# Nanobody edits against a DUF7344 domain-containing protein

The target was a DUF7344 domain-containing protein from Natrialbaceae.

Target sequence: MVVWSTVEALVAIVAAVDETVVHALHSAGALAHTARRRALSILLEREPVGRERLAALLAADEAVPHDDAERIELTLHHEHLPRLEAELFVEYDHRSGDVVLWKEPDAVRESLESV

Starting nanobody, numbered sequentially along the chain: QVQLQESGGGLVQAGGSLRLSCAASGNISSIYIMGWYRQAPGKERELVASISKLGRTKYADSVKGRFTISRDNAKNTVYLQMNSLKPEDTAVYYCAAVDLKNAGSYYRNPRNIEYWGQGTQVTVSS

Computed backbone of the complex, before any changes:
Amino acid sequence: MVVWSTVEALVAIVAAVDETVVHALHSAGALAHTARRRALSILLEREPVGRERLAALLAADEAVPHDDAERIELTLHHEHLPRLEAELFVEYDHRSGDVVLWKEPDAVRESLESV
Amino acid sequence: QVQLQESGGGLVQAGGSLRLSCAASGNISSIYIMGWYRQAPGKERELVASISKLGRTKYADSVKGRFTISRDNAKNTVYLQMNSLKPEDTAVYYCAAVDLKNAGSYYRNPRNIEYWGQGTQVTVSS
């Protein structure tokens, strides 16, 4: 019975589609949060930026509801910058706090427009 | 301020290999990205490979799988291992260095690069 080889073929196809979908979802998820989108917009104009300064700029940003820069800095360090780095939007040096864009600026702008 | 010294160029047959080195000296404490550009006669200077201080790399599509960039931060030296060389790889290869303050999008555009080596000729004969 050929059922086993057909199932193996179907599993391989689903796995390939799942990897593509997972990558697309991770990229979209990286840009789902307003603070992450605003951080990329700041970096497009002012890179490089340190984590502390980026937090201060976000705290002053009218689109970002919280104004406590110290809390924003913690969230940047533990969540936002790692998520942006995982999708190659930025390179984040945990020790120095330096953040730079890793993708080309035009690619970043296109990603921000498609969200 | 920053001096870059390339070495390792030369003449090689197609399919051969070369290893380029570039040592940085001077006020190097803030150098974040080092890399290689190349320029063939009549062509614009183009990125070949770059490597950040954290080890993240970029490659031109034309060299992916054939060239490998590496970096020794203790020696402030970057290396380019060039395998499976083709006649179209013939060019002057320039080392480049980018300060952290310019590290974002600028290193991709040669006009924005502040520090260049003098270049080393790589010639690949058929």

All structures and effects on binding were computed with a model rather than measured.

## Y32S + L100V

In the starting binder, Y32 in CDR1 hydrogen-bonded to the target's E91 and rested against its V100, while L100 in CDR3 lay against target P48. Shortening both side chains greatly reduced predicted binding.

The model could not place this variant reliably on the target. Losing the tyrosine's reach toward target E91, along with nonpolar surface at both positions, was a plausible cause, though neither edit was tested alone.

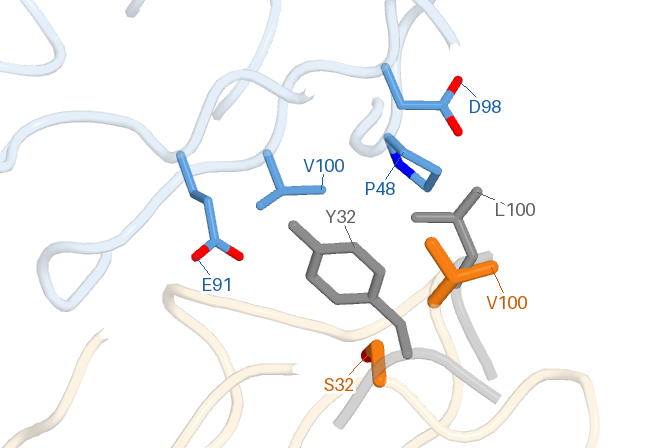
Binder edits Y32S and L100V, with old side chains in gray, new ones in orange, and target P48, E91, D98 and V100 in blue. Only one of the repeated predictions is pictured each time, with dashes for its possible hydrogen bonds; the text counts only contacts that most of the models share.

## K58W + Y106R

Binder K58 in CDR2 lay against target W102 and hydrogen-bonded to its backbone, whereas Y106 in CDR3 had no consistent partner. Predicted affinity rose, and both edits were carried forward.

The new W58 only grazed target W102, but R106 formed a salt bridge with target E47, and binder R108 gained a hydrogen bond to the W102 backbone. Pairing an arginine with the acidic loop residue may have supplied the gain, although the edits were not separated.

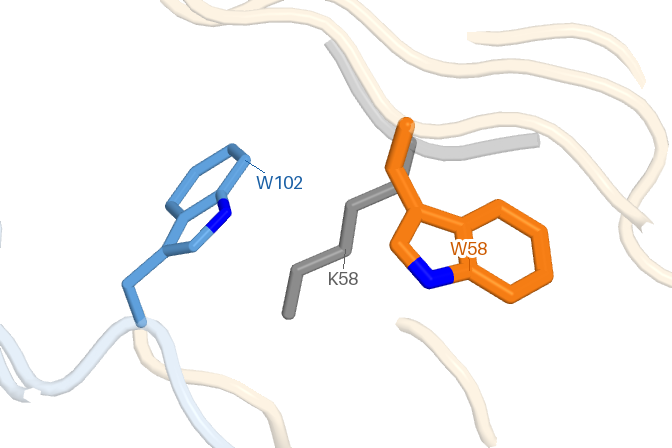
Binder edit K58W beside target W102.

## R56F + G104N

Binder R56 in CDR2 formed salt bridges with target E85 and E91 and leaned on W102. G104 in CDR3 made only glancing contact with target E47, V100 and L101. The variant was predicted to bind far worse than the best design so far.

No dependable binding arrangement emerged. Phenylalanine cannot pair with carboxylates, so removing the arginine's charge was a likely cause, with a possible contribution from G104N.

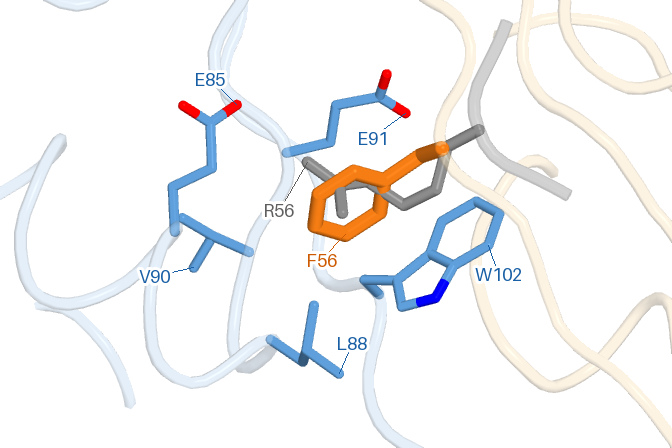
Binder edit R56F among target E85, L88, V90, E91 and W102.

## R56K + S105G

This variant kept a positive charge where binder R56 met target E85 and E91. It also removed the side chain of binder S105, which hydrogen-bonded to the target's K103 backbone and touched its E104 and P105. Predicted binding was reduced.

K56 still touched target E91 and W102 but formed neither salt bridge, and G105 made only faint contacts. Binder R108 also lost its salt bridge with target E104. Arginine's broad, branched head probably suited the glutamates better than lysine's amine, but the lost serine could also have mattered.

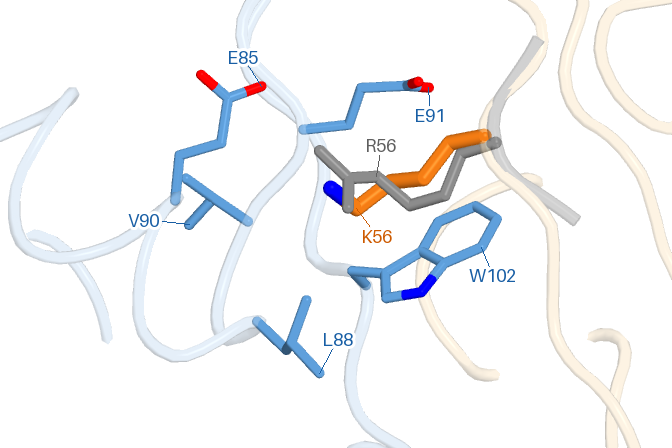
Binder edit R56K with target E85, E91 and W102.

## Y32W + G104K + S105T + Y107W

Binder Y32 hydrogen-bonded to target E91 and S105 to the target's K103 backbone, while G104 skimmed target E47, V100 and L101, and Y107 skimmed target W102. With all four enlarged, predicted affinity fell.

W32 kept the bond to target E91 and spread onto D93 and D98. K104 bonded to the target's E45 backbone, T105 bonded through its own backbone to target E47, and W107 settled against target W102. However, binder R106 lost its salt bridge with E47. The new residues may have competed for that loop, and the added contacts brought no net benefit.

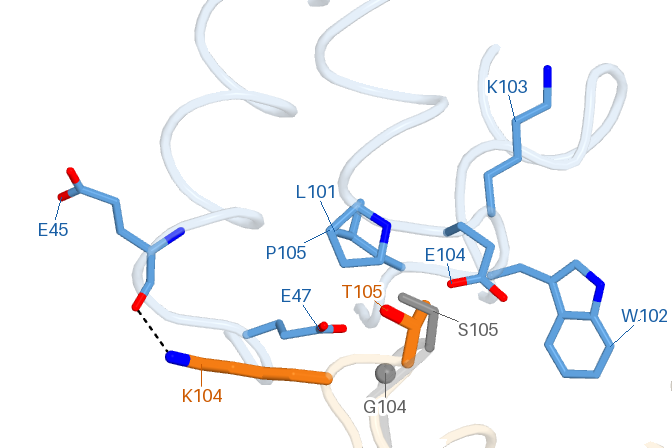
Binder edits S105T and G104K near target E45, E47, L101 and P105.

## A103I + S105G

Binder A103 lightly brushed target V100, and S105 engaged the target's K103 backbone, E104 and P105. Changing them together gave a variant predicted to bind worse.

I103 made firmer contact with target V100, but G105 lost the hydrogen bond and sat only loosely against the surface. Both variants containing S105G had fared worse, suggesting that the serine helped to position CDR3, although neither isolated it.

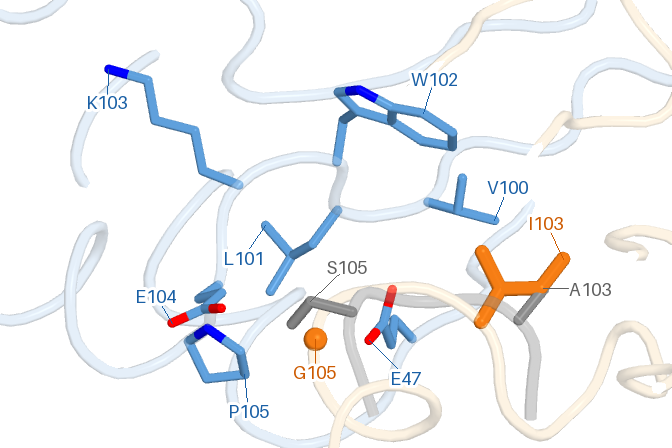
Binder edits S105G and A103I with target E47 and the stretch from V100 to P105.

## G104L

Binder G104, in marginal contact with target E47, V100 and L101, was changed alone to leucine. Predicted binding was reduced relative to the best design so far.

L104 rested on target V100 and binder A103 met target E47, but binder R108 lost its hydrogen bond to the target's W102 backbone. Fitting leucine into this version of the loop may have cost more than the nonpolar contact returned.

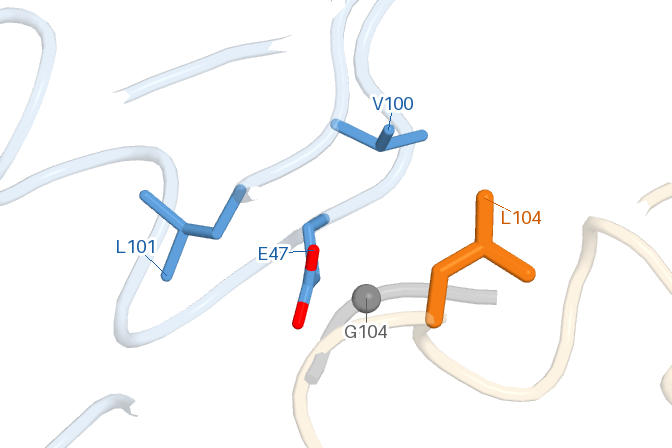
Binder edit G104L beside target E47, V100 and L101.

## D99T

Binder D99, near the start of CDR3, had no lasting contact with the target. Replacing it with threonine improved predicted binding, and the edit joined K58W + Y106R in the best design so far.

T99 did not engage the target either. Elsewhere, binder W58 settled against target W102 and binder L100 reached target D98, while binder R56 lost some packing against target E91. The effect was probably indirect, through a change in loop shape or the removal of a negative charge near an acidic target.

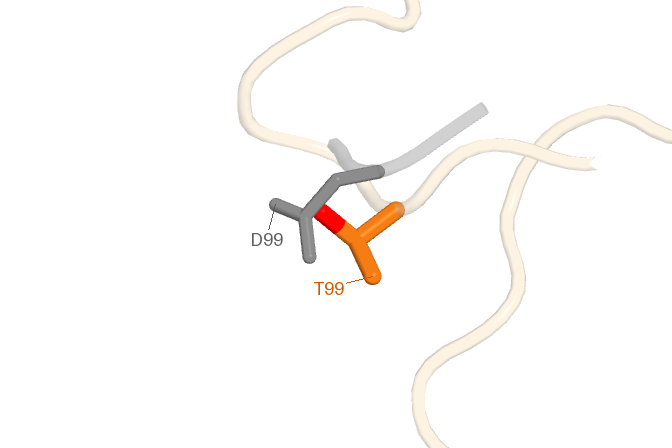
Binder edit D99T, with no target residue close enough to be drawn.

## Y107R

Binder Y107 lay at the fringe of target W102. With arginine in its place, predicted binding was essentially unchanged, and the variant was set aside.

R107 lay more closely against target W102, binder T57 bonded to that residue through its backbone, and binder R56 fitted more closely against target E85 and E91. Binder R108 lost its salt bridge with target E104, so the gains and the loss may have cancelled.

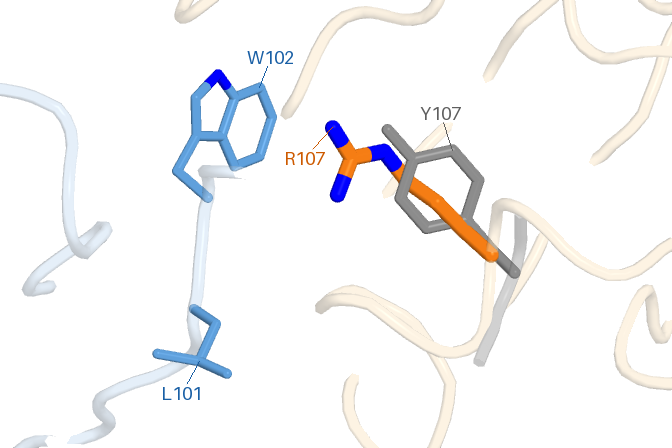
Binder edit Y107R next to target L101 and W102.

## I28T + W58N

Binder I28 in CDR1 had no stable target contact, while W58 rested against target W102. Predicted affinity stayed about level, and neither edit was kept.

T28 remained uninvolved, and N58 scarcely reached target W102. Giving up the contact between the tryptophans at little apparent cost suggested that binder position 58 did not need a large aromatic side chain.

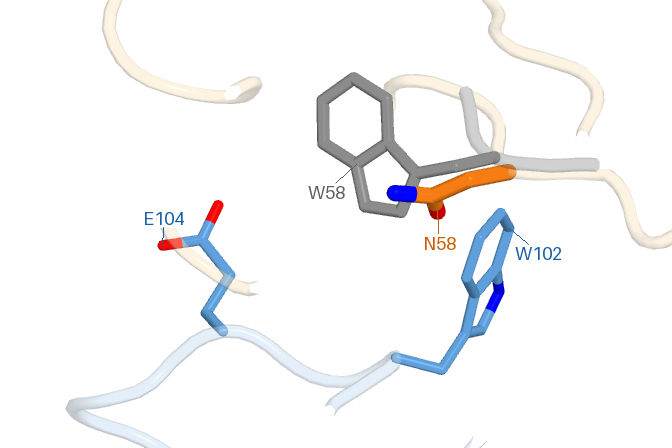
Binder edit W58N near target W102 and E104.

## R106S

In the best design so far, binder R106 now hydrogen-bonded to the backbone of target E47. The serine variant was predicted to bind worse.

S106 lost that bond and merely brushed target P105. Although binder Y32 gained contact with target V100, binder I33 and W58 loosened from target W102, as did binder S105 from target P105. This single edit supported a role for the arginine, whose length and charge probably helped to seat the wider interface.

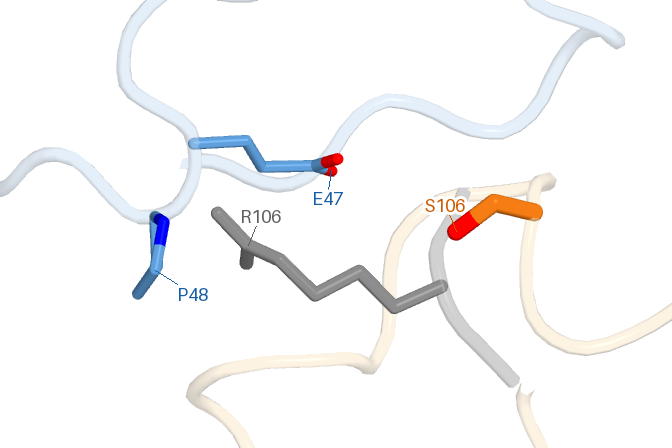
Binder edit R106S with target E47 and P48.

## Y32H + K53R + T57K + S105E

Binder Y32 hydrogen-bonded to target E91, K53 had no regular partner, and T57 just reached target W102. Binder S105 now bonded to target E47 through both backbone and side chain, and touched target P105. Predicted affinity fell sharply with the four edits.

The model found no convincing placement, so new contacts could not be assigned. Glutamate at binder position 105 may have repelled target E47, and histidine may have been too short to replace the tyrosine's bond, but no single edit could be blamed.

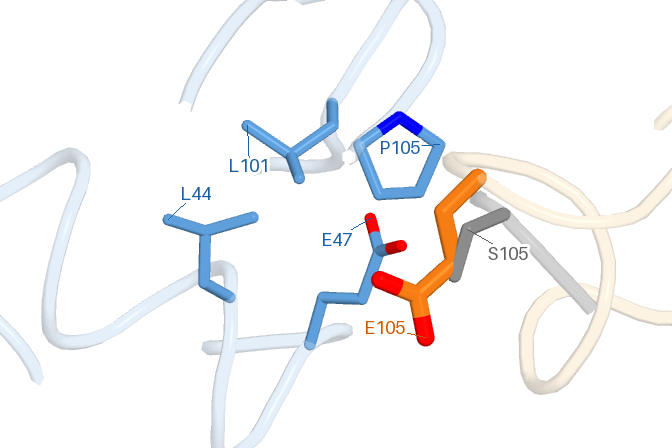
Binder edit S105E among target L44, E47, L101 and P105.

## S52M + G104Q

Binder S52 in CDR2 hydrogen-bonded to target E91 and sat against W102, while binder G104 still only skirted target E47, V100 and L101. This pair of edits caused a large reduction in predicted binding.

M52 contacted target E91, V100 and W102 without the hydrogen bond, and Q104 contacted target P48, V100 and L101. Binder L54 and R56 gained backbone bonds to E91, but R56 lost its salt bridge to it. Binder I33 and L100 also lost their hold on target W102 and P48, respectively. Methionine's bulk probably disturbed the polar network around E91, though the glutamine may have shared responsibility.

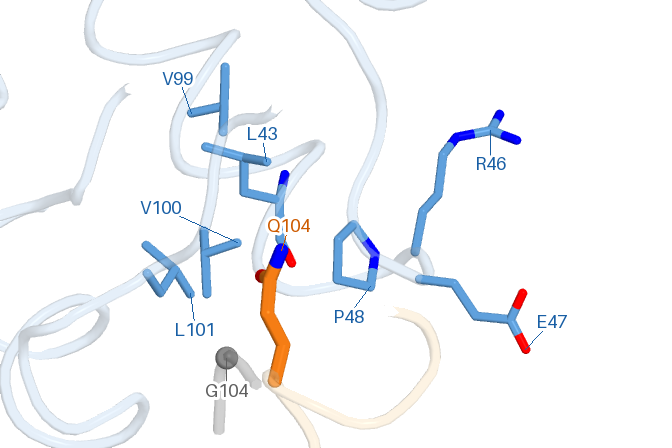
Binder edit G104Q near target E47, P48, V100 and L101.

## I33L + W58D + G104I + Y107R

Binder I33 and W58 both rested on target W102, which Y107 touched only lightly, and binder G104 lay loosely beside target E47, V100 and L101. The variant was predicted to bind better and became the best design so far.

L33 kept the contact with target W102, whereas D58 largely gave it up. I104 covered target V100 and W102, and R107 lay along W102 and bonded to its backbone, a bond that binder R108 lost. Binder S105 gained a backbone-to-backbone hydrogen bond with target L101, and binder Y32 and A103 met target V100 and E47, respectively.

Because Y107R alone had been neutral and G104L unfavorable, the gain may have depended on isoleucine's shape or on the edits working together around target W102.

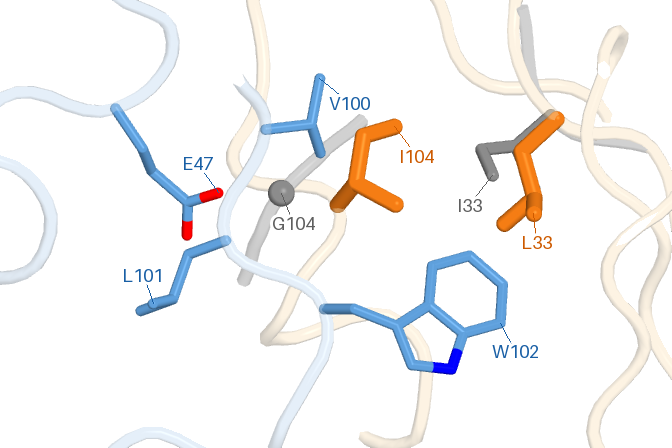
Binder edits G104I and I33L with target E47, V100, L101 and W102.

## Y32L + L54N

Binder Y32 hydrogen-bonded to target E91 and touched V100, and L54 in CDR2 lay across target E91 and D93. Predicted binding was much reduced, and the edits were dropped.

L32 kept the contact with target V100 but could not bond to E91. N54 formed hydrogen bonds with target E85, E91 and the Y92 backbone, yet binder S105 lost its backbone bond to target L101 and binder A103 left target E47. The new polar bonds apparently did not make up for these losses. Every variant replacing Y32 had fared worse, though always alongside other edits.

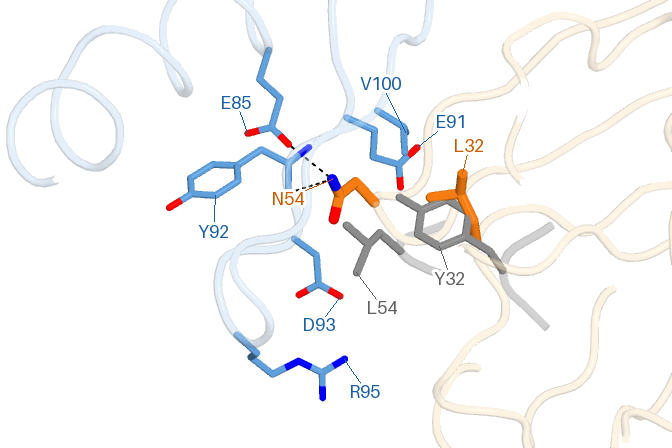
Binder edits L54N and Y32L among target E85, E91, Y92, D93 and V100.

## I33L + K58D + D99T + G104I + Y106R + Y107R

The best design overall carried these six changes from the start. It was predicted to bind far better than the starting nanobody, and its interface was modelled with confidence.

Final sequence: QVQLQESGGGLVQAGGSLRLSCAASGNISSIYLMGWYRQAPGKERELVASISKLGRTDYADSVKGRFTISRDNAKNTVYLQMNSLKPEDTAVYYCAAVTLKNAISRRRNPRNIEYWGQGTQVTVSS

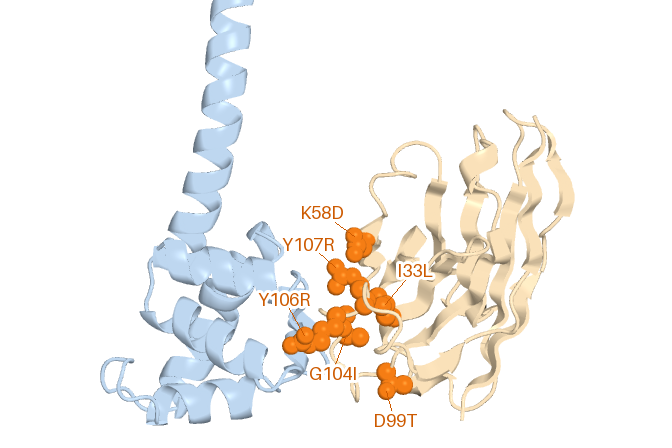
The whole final complex, with the target in pale blue, the binder in pale orange, and side chains that differ from the start as orange spheres.

The predictions favored a polar network around target E91, made by binder tyrosine 32, a small hydrogen-bonding serine at 52, and arginine 56, which also paired with target E85. Beside it, they favored aliphatic binder side chains: L54 over target E91 and D93, L33 and I104 on the target's V100 and W102 patch, and L100 against target P48.

In CDR3, the preferred combination had threonine rather than aspartate at 99, serine at 105 bonding to target E47 and L101, and arginines at 106 and 107 against target P105 and W102. Binder R106 ended close to target R109, a possible source of repulsion, while binder position 58 appeared tolerant.

Although mostly drawn from combined edits, the predictions argued against replacing binder Y32 or R56, adding bulk at 52, or putting glycine or glutamate at 105. Bulk at 104 was favored only as isoleucine with its accompanying edits, and extra contacts often failed to compensate for broken hydrogen bonds and salt bridges.